A surface crowded with arginine and lysine poses an awkward chemical problem. Their charged tips are costly to pull out of water, while their long hydrocarbon stems suit nonpolar neighbours. The site considered here, on the bacterial toxin HigB-1, mixes such side chains with amides, acids and a few hydrophobic residues, and an antibody Fv must accommodate them together. Every structure and every gain or loss in binding described here is predicted by computation, not measured.

The target sequence is: MIESFACKRTQRLFEGAGCSNSFRAFRRQAERKLQLLDSATTLDFLRSPPGNRLEALRGDRQGQYSIRINDQWRICFRFENGAAFDVEIVDYH

The starting Fv is: VH: QVQLQQSGPRLVRPSQTLSLTCAISGDLIDSLFVEWSWIRQSPSRGLEWLGRTDVSIRWDNDYAVSVKSRITVNPDTSRNQFTLQLNSVTPEDTALYYCARKNDNDPDSDIWGQGTLVTVSS VL: QSALTQPASVSGSPGQSITISCTGTSSDVKNLYFLSWYQQHPDKAPKVLLYEVKYRPSGVSSRFSGSKSGNTASLTISGLQAEDQADYHCSSEDEDGLTVFGGGTKLTVL

Modelled complex:
Amino acid sequence: MIESFACKRTQRLFEGAGCSNSFRAFRRQAERKLQLLDSATTLDFLRSPPGNRLEALRGDRQGQYSIRINDQWRICFRFENGAAFDVEIVDYH
Amino acid sequence: QVQLQQSGPRLVRPSQTLSLTCAISGDLIDSLFVEWSWIRQSPSRGLEWLGRTDVSIRWDNDYAVSVKSRITVNPDTSRNQFTLQLNSVTPEDTALYYCARKNDNDPDSDIWGQGTLVTVSS
Amino acid sequence: QSALTQPASVSGSPGQSITISCTGTSSDVKNLYFLSWYQQHPDKAPKVLLYEVKYRPSGVSSRFSGSKSGNTASLTISGLQAEDQADYHCSSEDEDGLTVFGGGTKLTVL
Repeated sequence: MIESFACKRTQRLFEGAGCSNSFRAFRRQAERKLQLLDSATTLDFLRSPPGNRLEALRGDRQGQYSIRINDQWRICFRFENGAAFDVEIVDYH
Repeated sequence: QVQLQQSGPRLVRPSQTLSLTCAISGDLIDSLFVEWSWIRQSPSRGLEWLGRTDVSIRWDNDYAVSVKSRITVNPDTSRNQFTLQLNSVTPEDTALYYCARKNDNDPDSDIWGQGTLVTVSS
Repeated sequence: QSALTQPASVSGSPGQSITISCTGTSSDVKNLYFLSWYQQHPDKAPKVLLYEVKYRPSGVSSRFSGSKSGNTASLTISGLQAEDQADYHCSSEDEDGLTVFGGGTKLTVL
């Protein structure tokens, strides 16, 4: 379950309140991945399918995880007590 | 294994409603991460996506702008099928109609129906 | 006119490599993140050949490869075979999430 967002654009997309221009090219995939994240009660749920490429992040994002939208964009989040926090779509080049 | 079985009339008169059905076996219409679409094909326009339904998300169906005023795609969870309804048809709606399944999390499983050739003529 | 432009036809001889292009002609389809390629033999439904530009579903030969540069995606078929003679379609999502198909390319194997 998603409990918080780190990004207003990501929150609006999840809530159906609009899609920013920067997300339009992958809007539908991002919406589906956000629904997947909202359904997750464990991290292992997010490992399938393998195209999610669940990853524990390092450096400035240590303590976070990500799942893939496409080769360039990911959803970053913290996962604690069966819930996702600080959810954010980021350009991951 | 997933299969899509199409049914519906092959001849429709102008101004009437074209209705086609796509029955699903080996999957459920409300499966997560799956969209159900209608696509048509004609020699003059090639492949033309018409619309989709996705029972797993909270938003309205999506429809191609060219047909948005005339089209409805209806999921039916009790019969595990979905329908295309296209109102006020003209001869330009003559085409081979396909239904299709797309799973964004498992693209290996994308499936198309067998196709239904629909002729719109008097 | 289609938002995705493909050549109407291409041809090649067995053993050659050929490339089919698909170009986004509007701002709505220039990013091509979710571009797919379909192969369609006569009297058959289209079949997914590549997805997300370059990834092959299970069972698709490695002779089929995909790439993109800017607003143009390319399907390359190496070691051309007689059974590759078919129609090839590209497809993408526009910025509103609507699916768009290219006009299709007829490949003739001589």

Numbering runs sequentially along each chain, without an antibody numbering scheme. Binder residues are marked heavy or light. Each design is made from the template, the best variant so far, which at first is the starting Fv.

The first design changes heavy aspartate 104 to glycine, and the result is a predicted loss. In the template, this CDR-H3 aspartate forms a salt bridge with target Arg32. Glycine has no side chain to offer and also loosens the backbone. Either effect could matter, but the new complex is too uncertain to tell.

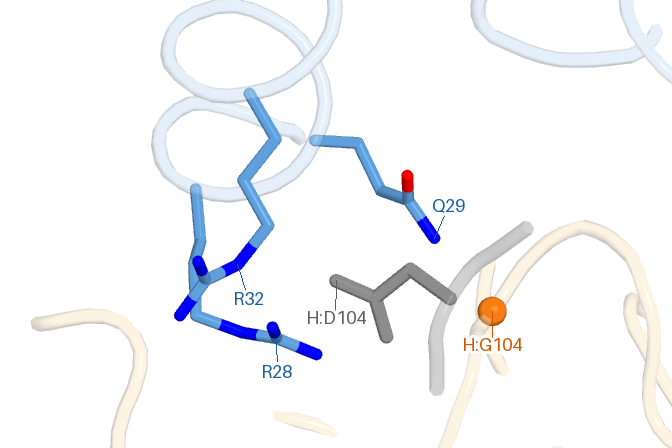
Heavy aspartate 104 to glycine, with the old side chain in gray, the new residue in orange, and target Arg28, Gln29 and Arg32 in blue. The close-ups each come from a single predicted structure, whose polar contacts are dashed; the text follows the consensus of the predictions, so the two can differ.

Changing heavy phenylalanine 33 to glutamate leaves predicted binding about the same. The CDR-H1 phenylalanine rests against target Leu36 and makes a backbone hydrogen bond to target Arg32. Glutamate lies against target Lys33, Leu36 and Pro49 and pairs its charge with the lysine. The cost of placing a carboxylate beside nonpolar groups may cancel that benefit. The template keeps phenylalanine.

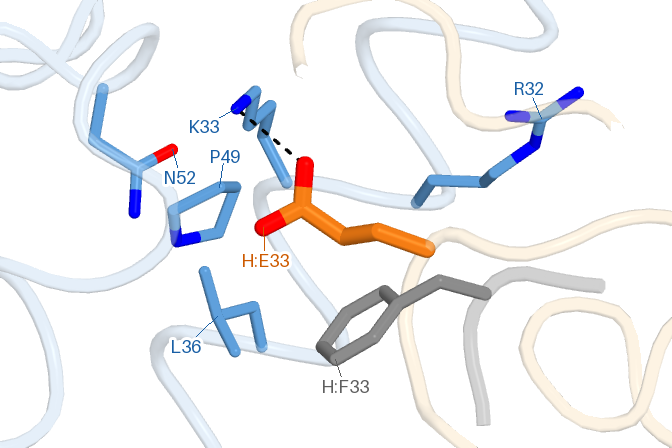
Heavy phenylalanine 33 to glutamate, beside target Arg32, Lys33, Leu36 and Pro49.

Heavy serine 56 to glutamate, in CDR-H2, brings a large predicted loss. The serine only grazes target Gln35, and the variant cannot be placed reliably, so contacts do not explain the result. Adding an acid evidently does not guarantee a benefit, even against a basic surface.

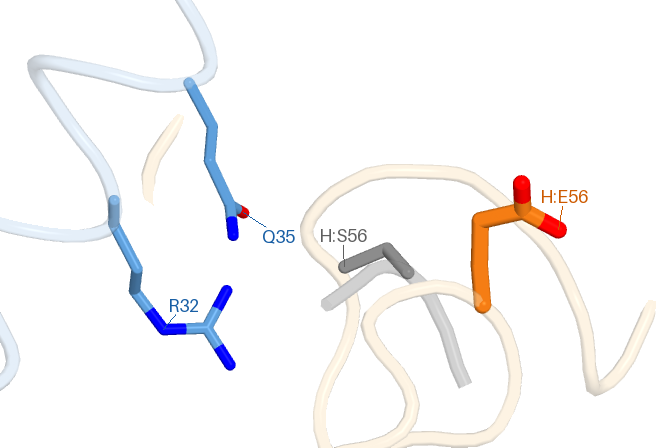
Heavy serine 56 to glutamate, with target Arg32 and Gln35.

With light tyrosine 33 to histidine, the prediction is a loss. This CDR-L1 tyrosine sits against target Ala25, Asn70 and Gln72 and hydrogen bonds to the glutamine. The shorter histidine may be unable to span those partners, although there is no dependable model of its position.

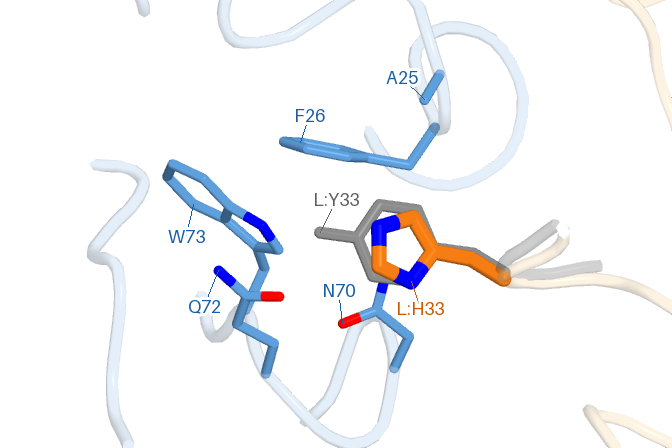
Light tyrosine 33 to histidine, among target Ala25, Asn70, Gln72 and Trp73.

Next door, light phenylalanine 34 to tyrosine gives a predicted gain. Both rings nestle against target Phe26, Gln29 and Asn70, but tyrosine adds hydrogen bonds to target Asn70 and the backbone of target Ile69. Its hydroxyl probably helps by reaching polar partners while the ring stays seated. This design becomes the template.

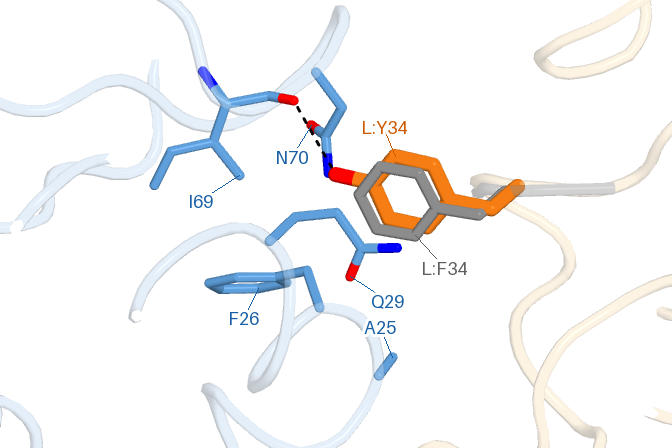
Light phenylalanine 34 to tyrosine, with target Phe26, Gln29, Ile69 and Asn70.

Heavy isoleucine 57 to tryptophan makes little predicted difference. In the current template, this CDR-H2 isoleucine leans on target Arg32, whereas tryptophan leans on target Gln35. The extra bulk seems merely to trade one contact for another, and isoleucine stays.

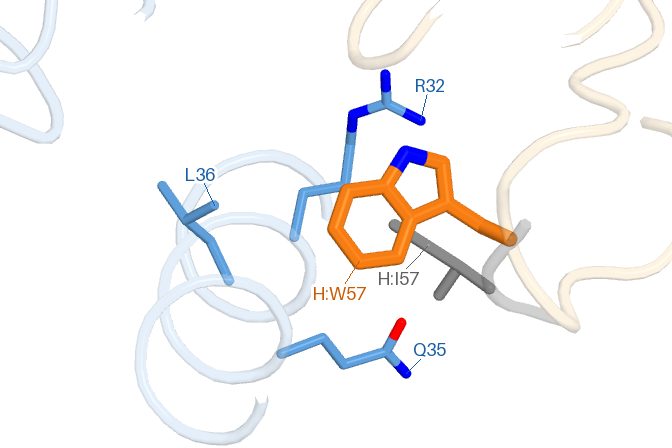
Heavy isoleucine 57 to tryptophan, near target Arg32, Gln35 and Leu36.

Changing heavy phenylalanine 33 to leucine yields a predicted gain. Phenylalanine here touches target Arg32 and Leu36. Leucine keeps both and extends to target Lys33 and Pro49, while neighbouring heavy Leu32 settles against target Leu36 and Phe45. There are apparent costs: heavy Glu35 and light Glu93 lose salt bridges to target Arg28, and heavy Arg52 comes near the like charge of target Arg32. Glutamate reaches much the same patch as leucine without a gain, which suggests that both fit and nonpolar character matter. Leucine joins light Tyr34 in the template.

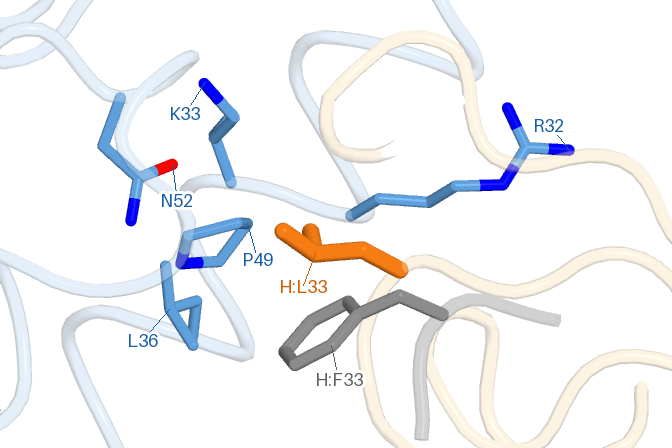
Heavy phenylalanine 33 to leucine, beside target Arg32, Lys33, Leu36 and Pro49.

A design combining heavy glutamate 35 to threonine with heavy aspartate 54 to serine shows a predicted loss. Both acids form salt bridges with target Arg32 in the template. Threonine instead hydrogen bonds to target Arg28, and serine scarcely reaches Arg32. Heavy Asp104 picks up a salt bridge to target Arg28, but heavy Leu32 loses its hydrophobic contacts. Stripping the countercharges from target Arg32 is a plausible cause, though the substitutions cannot be judged separately.

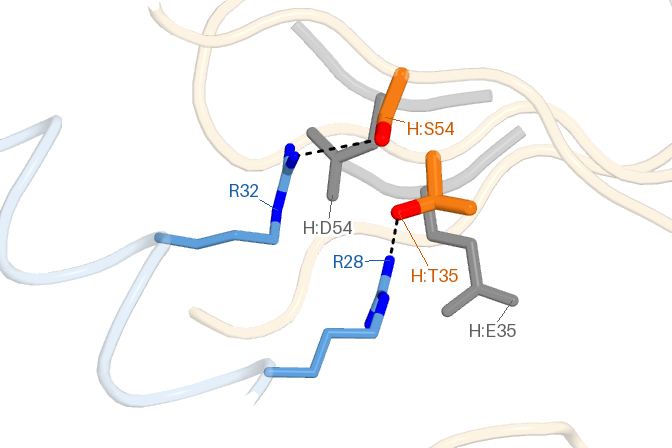
Heavy glutamate 35 to threonine and heavy aspartate 54 to serine, with target Arg28 and Arg32.

In CDR-L3, light glutamate 93 to valine and light glutamate 95 to aspartate together produce a predicted gain. Light position 93 gives up a hydrogen bond to target Gln29 and now only brushes it. Light position 95 exchanges a salt bridge with target Arg24 for a backbone hydrogen bond and close contact with the same residue. Heavy Leu32 also loses touch with target Phe45. These changes offer no obvious explanation, and neither substitution can be credited alone. Both enter the template.

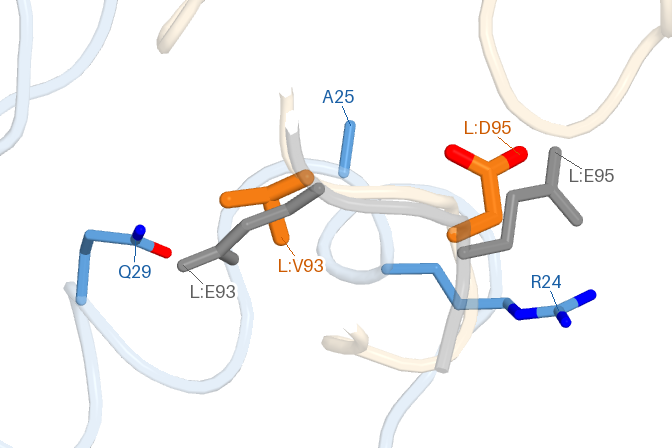
Light glutamate 93 to valine and light glutamate 95 to aspartate, with target Arg24, Ala25 and Gln29.

Pairing light tyrosine 34 to asparagine with light glycine 97 to glutamine leads to a predicted loss. Asparagine touches and hydrogen bonds to target Gln29 but gives up the tyrosine's contacts with target Phe26, Ile69 and Asn70. Where glycine hardly meets target Arg28, glutamine lies along target Arg27 and Arg28 and hydrogen bonds to the backbone of Arg24 and Arg28. Heavy Asn105 and light Asp95 also lose hydrogen bonds. The missing ring may outweigh the new contacts, though either substitution could be responsible.

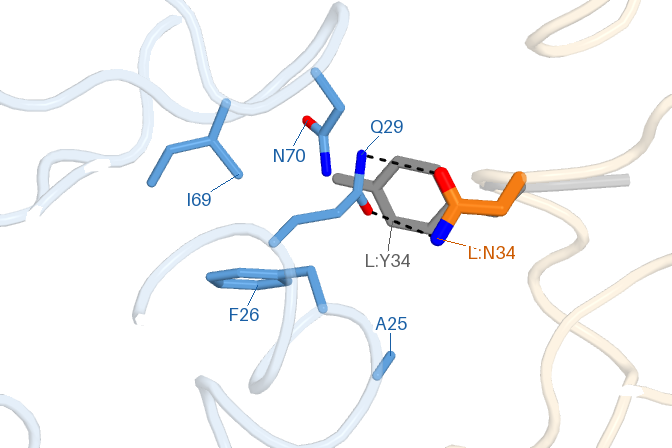
Light tyrosine 34 to asparagine, with target Phe26, Gln29, Ile69 and Asn70.

Light tyrosine 34 to tryptophan, made alongside light glycine 97 to asparagine, also comes out as a predicted loss. Tryptophan still meets target Phe26 and Gln29, but the links to target Ile69 and Asn70 disappear. Asparagine hydrogen bonds to the target backbone at Arg24, Ala25 and Arg28, while light Tyr33 loses its hydrogen bond to target Trp73. An aromatic ring alone appears not to replace tyrosine, although the accompanying substitution clouds that inference.

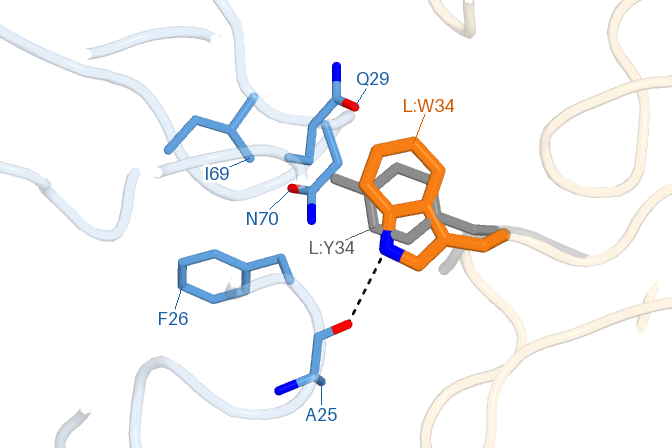
Light tyrosine 34 to tryptophan, beside target Phe26, Gln29, Ile69 and Asn70.

For heavy isoleucine 57 to valine with light tyrosine 34 to glutamine, the predicted loss is large. Valine preserves the contacts that isoleucine now makes with target Arg28 and Glu31. Glutamine retains only target Gln29 among the tyrosine's partners. That points toward the light substitution without isolating it, and contacts also vanish elsewhere, including that of heavy Leu32 with target Leu36.

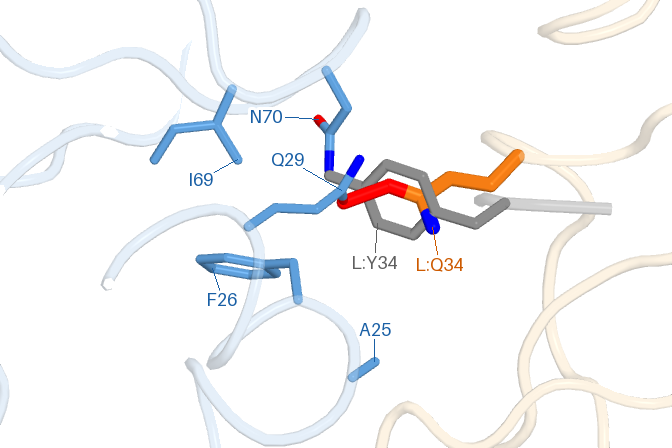
Light tyrosine 34 to glutamine, near target Phe26, Gln29, Ile69 and Asn70.

Returning heavy leucine 33 to phenylalanine causes a large predicted loss. Leucine covers target Arg32, Lys33, Leu36 and Pro49, whereas the ring reaches only Leu36. Heavy Leu32, Ser56 and Ile57 lose contacts too. This single substitution supports the idea that the compact, branched leucine lets the surrounding loops sit closer to the target helix.

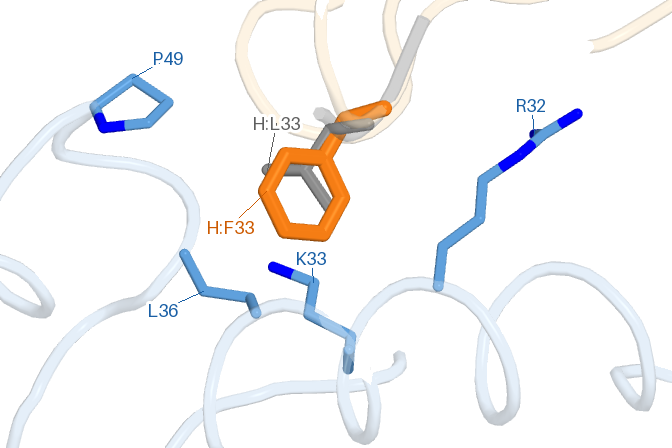
Heavy leucine 33 to phenylalanine, with target Arg32, Lys33, Leu36 and Pro49.

Heavy arginine 58 to aspartate and light glutamate 52 to tyrosine jointly give a large predicted loss. In the template, the arginine hydrogen bonds to the backbone of target Phe14. The CDR-L2 glutamate forms a salt bridge with target Arg68, despite lying near target Asp71. Both attractions are presumably forfeited, but the variant's placement is too doubtful to confirm this or to divide the blame.

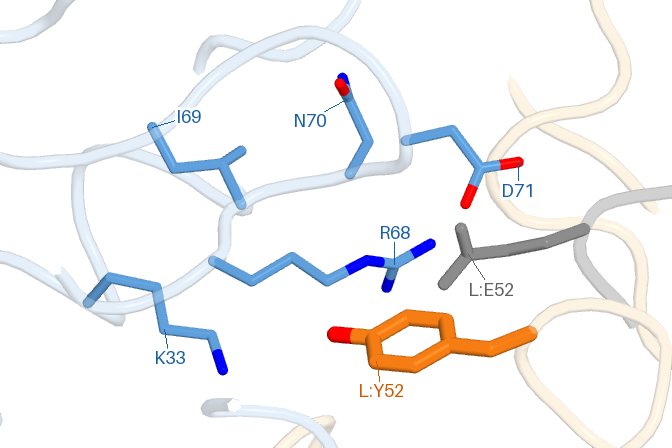
Light glutamate 52 to tyrosine, with target Lys33, Arg68 and Asp71.

Changing heavy asparagine 61 to glutamate results in a predicted loss. The CDR-H2 asparagine makes only glancing contact with target Arg28, and glutamate finds no lasting partner. Heavy Asp60 loses its backbone hydrogen bond to that arginine, and heavy Ile57 shifts from target Arg28 to Arg32. An added acid between heavy Asp60 and Asp62 may unsettle the loop, and the template keeps asparagine.

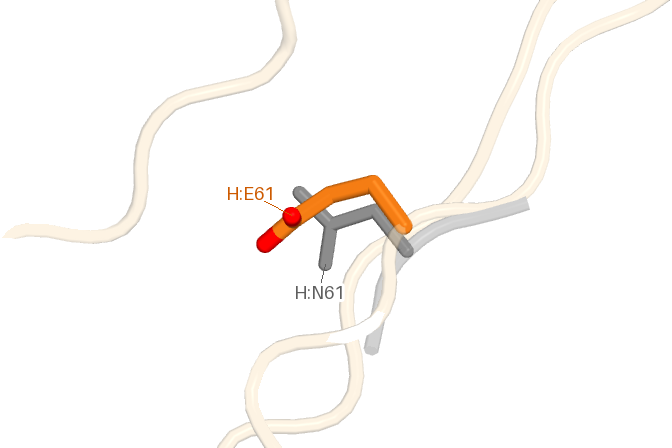
Heavy asparagine 61 to glutamate, with no target residue near enough to draw.

The best design overall carries heavy phenylalanine 33 to leucine, light phenylalanine 34 to tyrosine, light glutamate 93 to valine and light glutamate 95 to aspartate. It shows a large predicted gain over the starting Fv, and its interface is modelled with confidence.

Its sequence is: VH: QVQLQQSGPRLVRPSQTLSLTCAISGDLIDSLLVEWSWIRQSPSRGLEWLGRTDVSIRWDNDYAVSVKSRITVNPDTSRNQFTLQLNSVTPEDTALYYCARKNDNDPDSDIWGQGTLVTVSS VL: QSALTQPASVSGSPGQSITISCTGTSSDVKNLYYLSWYQQHPDKAPKVLLYEVKYRPSGVSSRFSGSKSGNTASLTISGLQAEDQADYHCSSVDDDGLTVFGGGTKLTVL

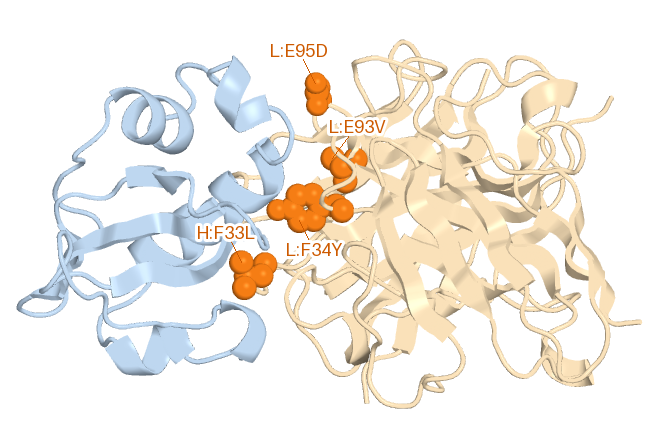
The whole final complex, with the target in pale blue, the binder in pale orange, and side chains that differ from the start as orange spheres.

Against HigB-1, the predictions most clearly favor leucine at heavy 33, fitted against target Arg32, Lys33, Leu36 and Pro49, and tyrosine at light 34, which combines ring contact on target Phe26 with hydrogen bonds to Ile69 and Asn70. They also prefer tyrosine to histidine at light 33, aspartate to glycine at heavy 104, and light Val93 with Asp95 as a pair. Combined substitutions give less direct support for keeping acids at heavy 35 and 54 facing target Arg32, glutamate at light 52 facing target Arg68, and arginine at heavy 58.

They disfavor phenylalanine at heavy 33, designs that give up light Tyr34, and glutamate at heavy 56 or 61. On this basic surface, the favored binder keeps its well-paired acids and fits the patches between the charges closely, without adding negative charge at the margins.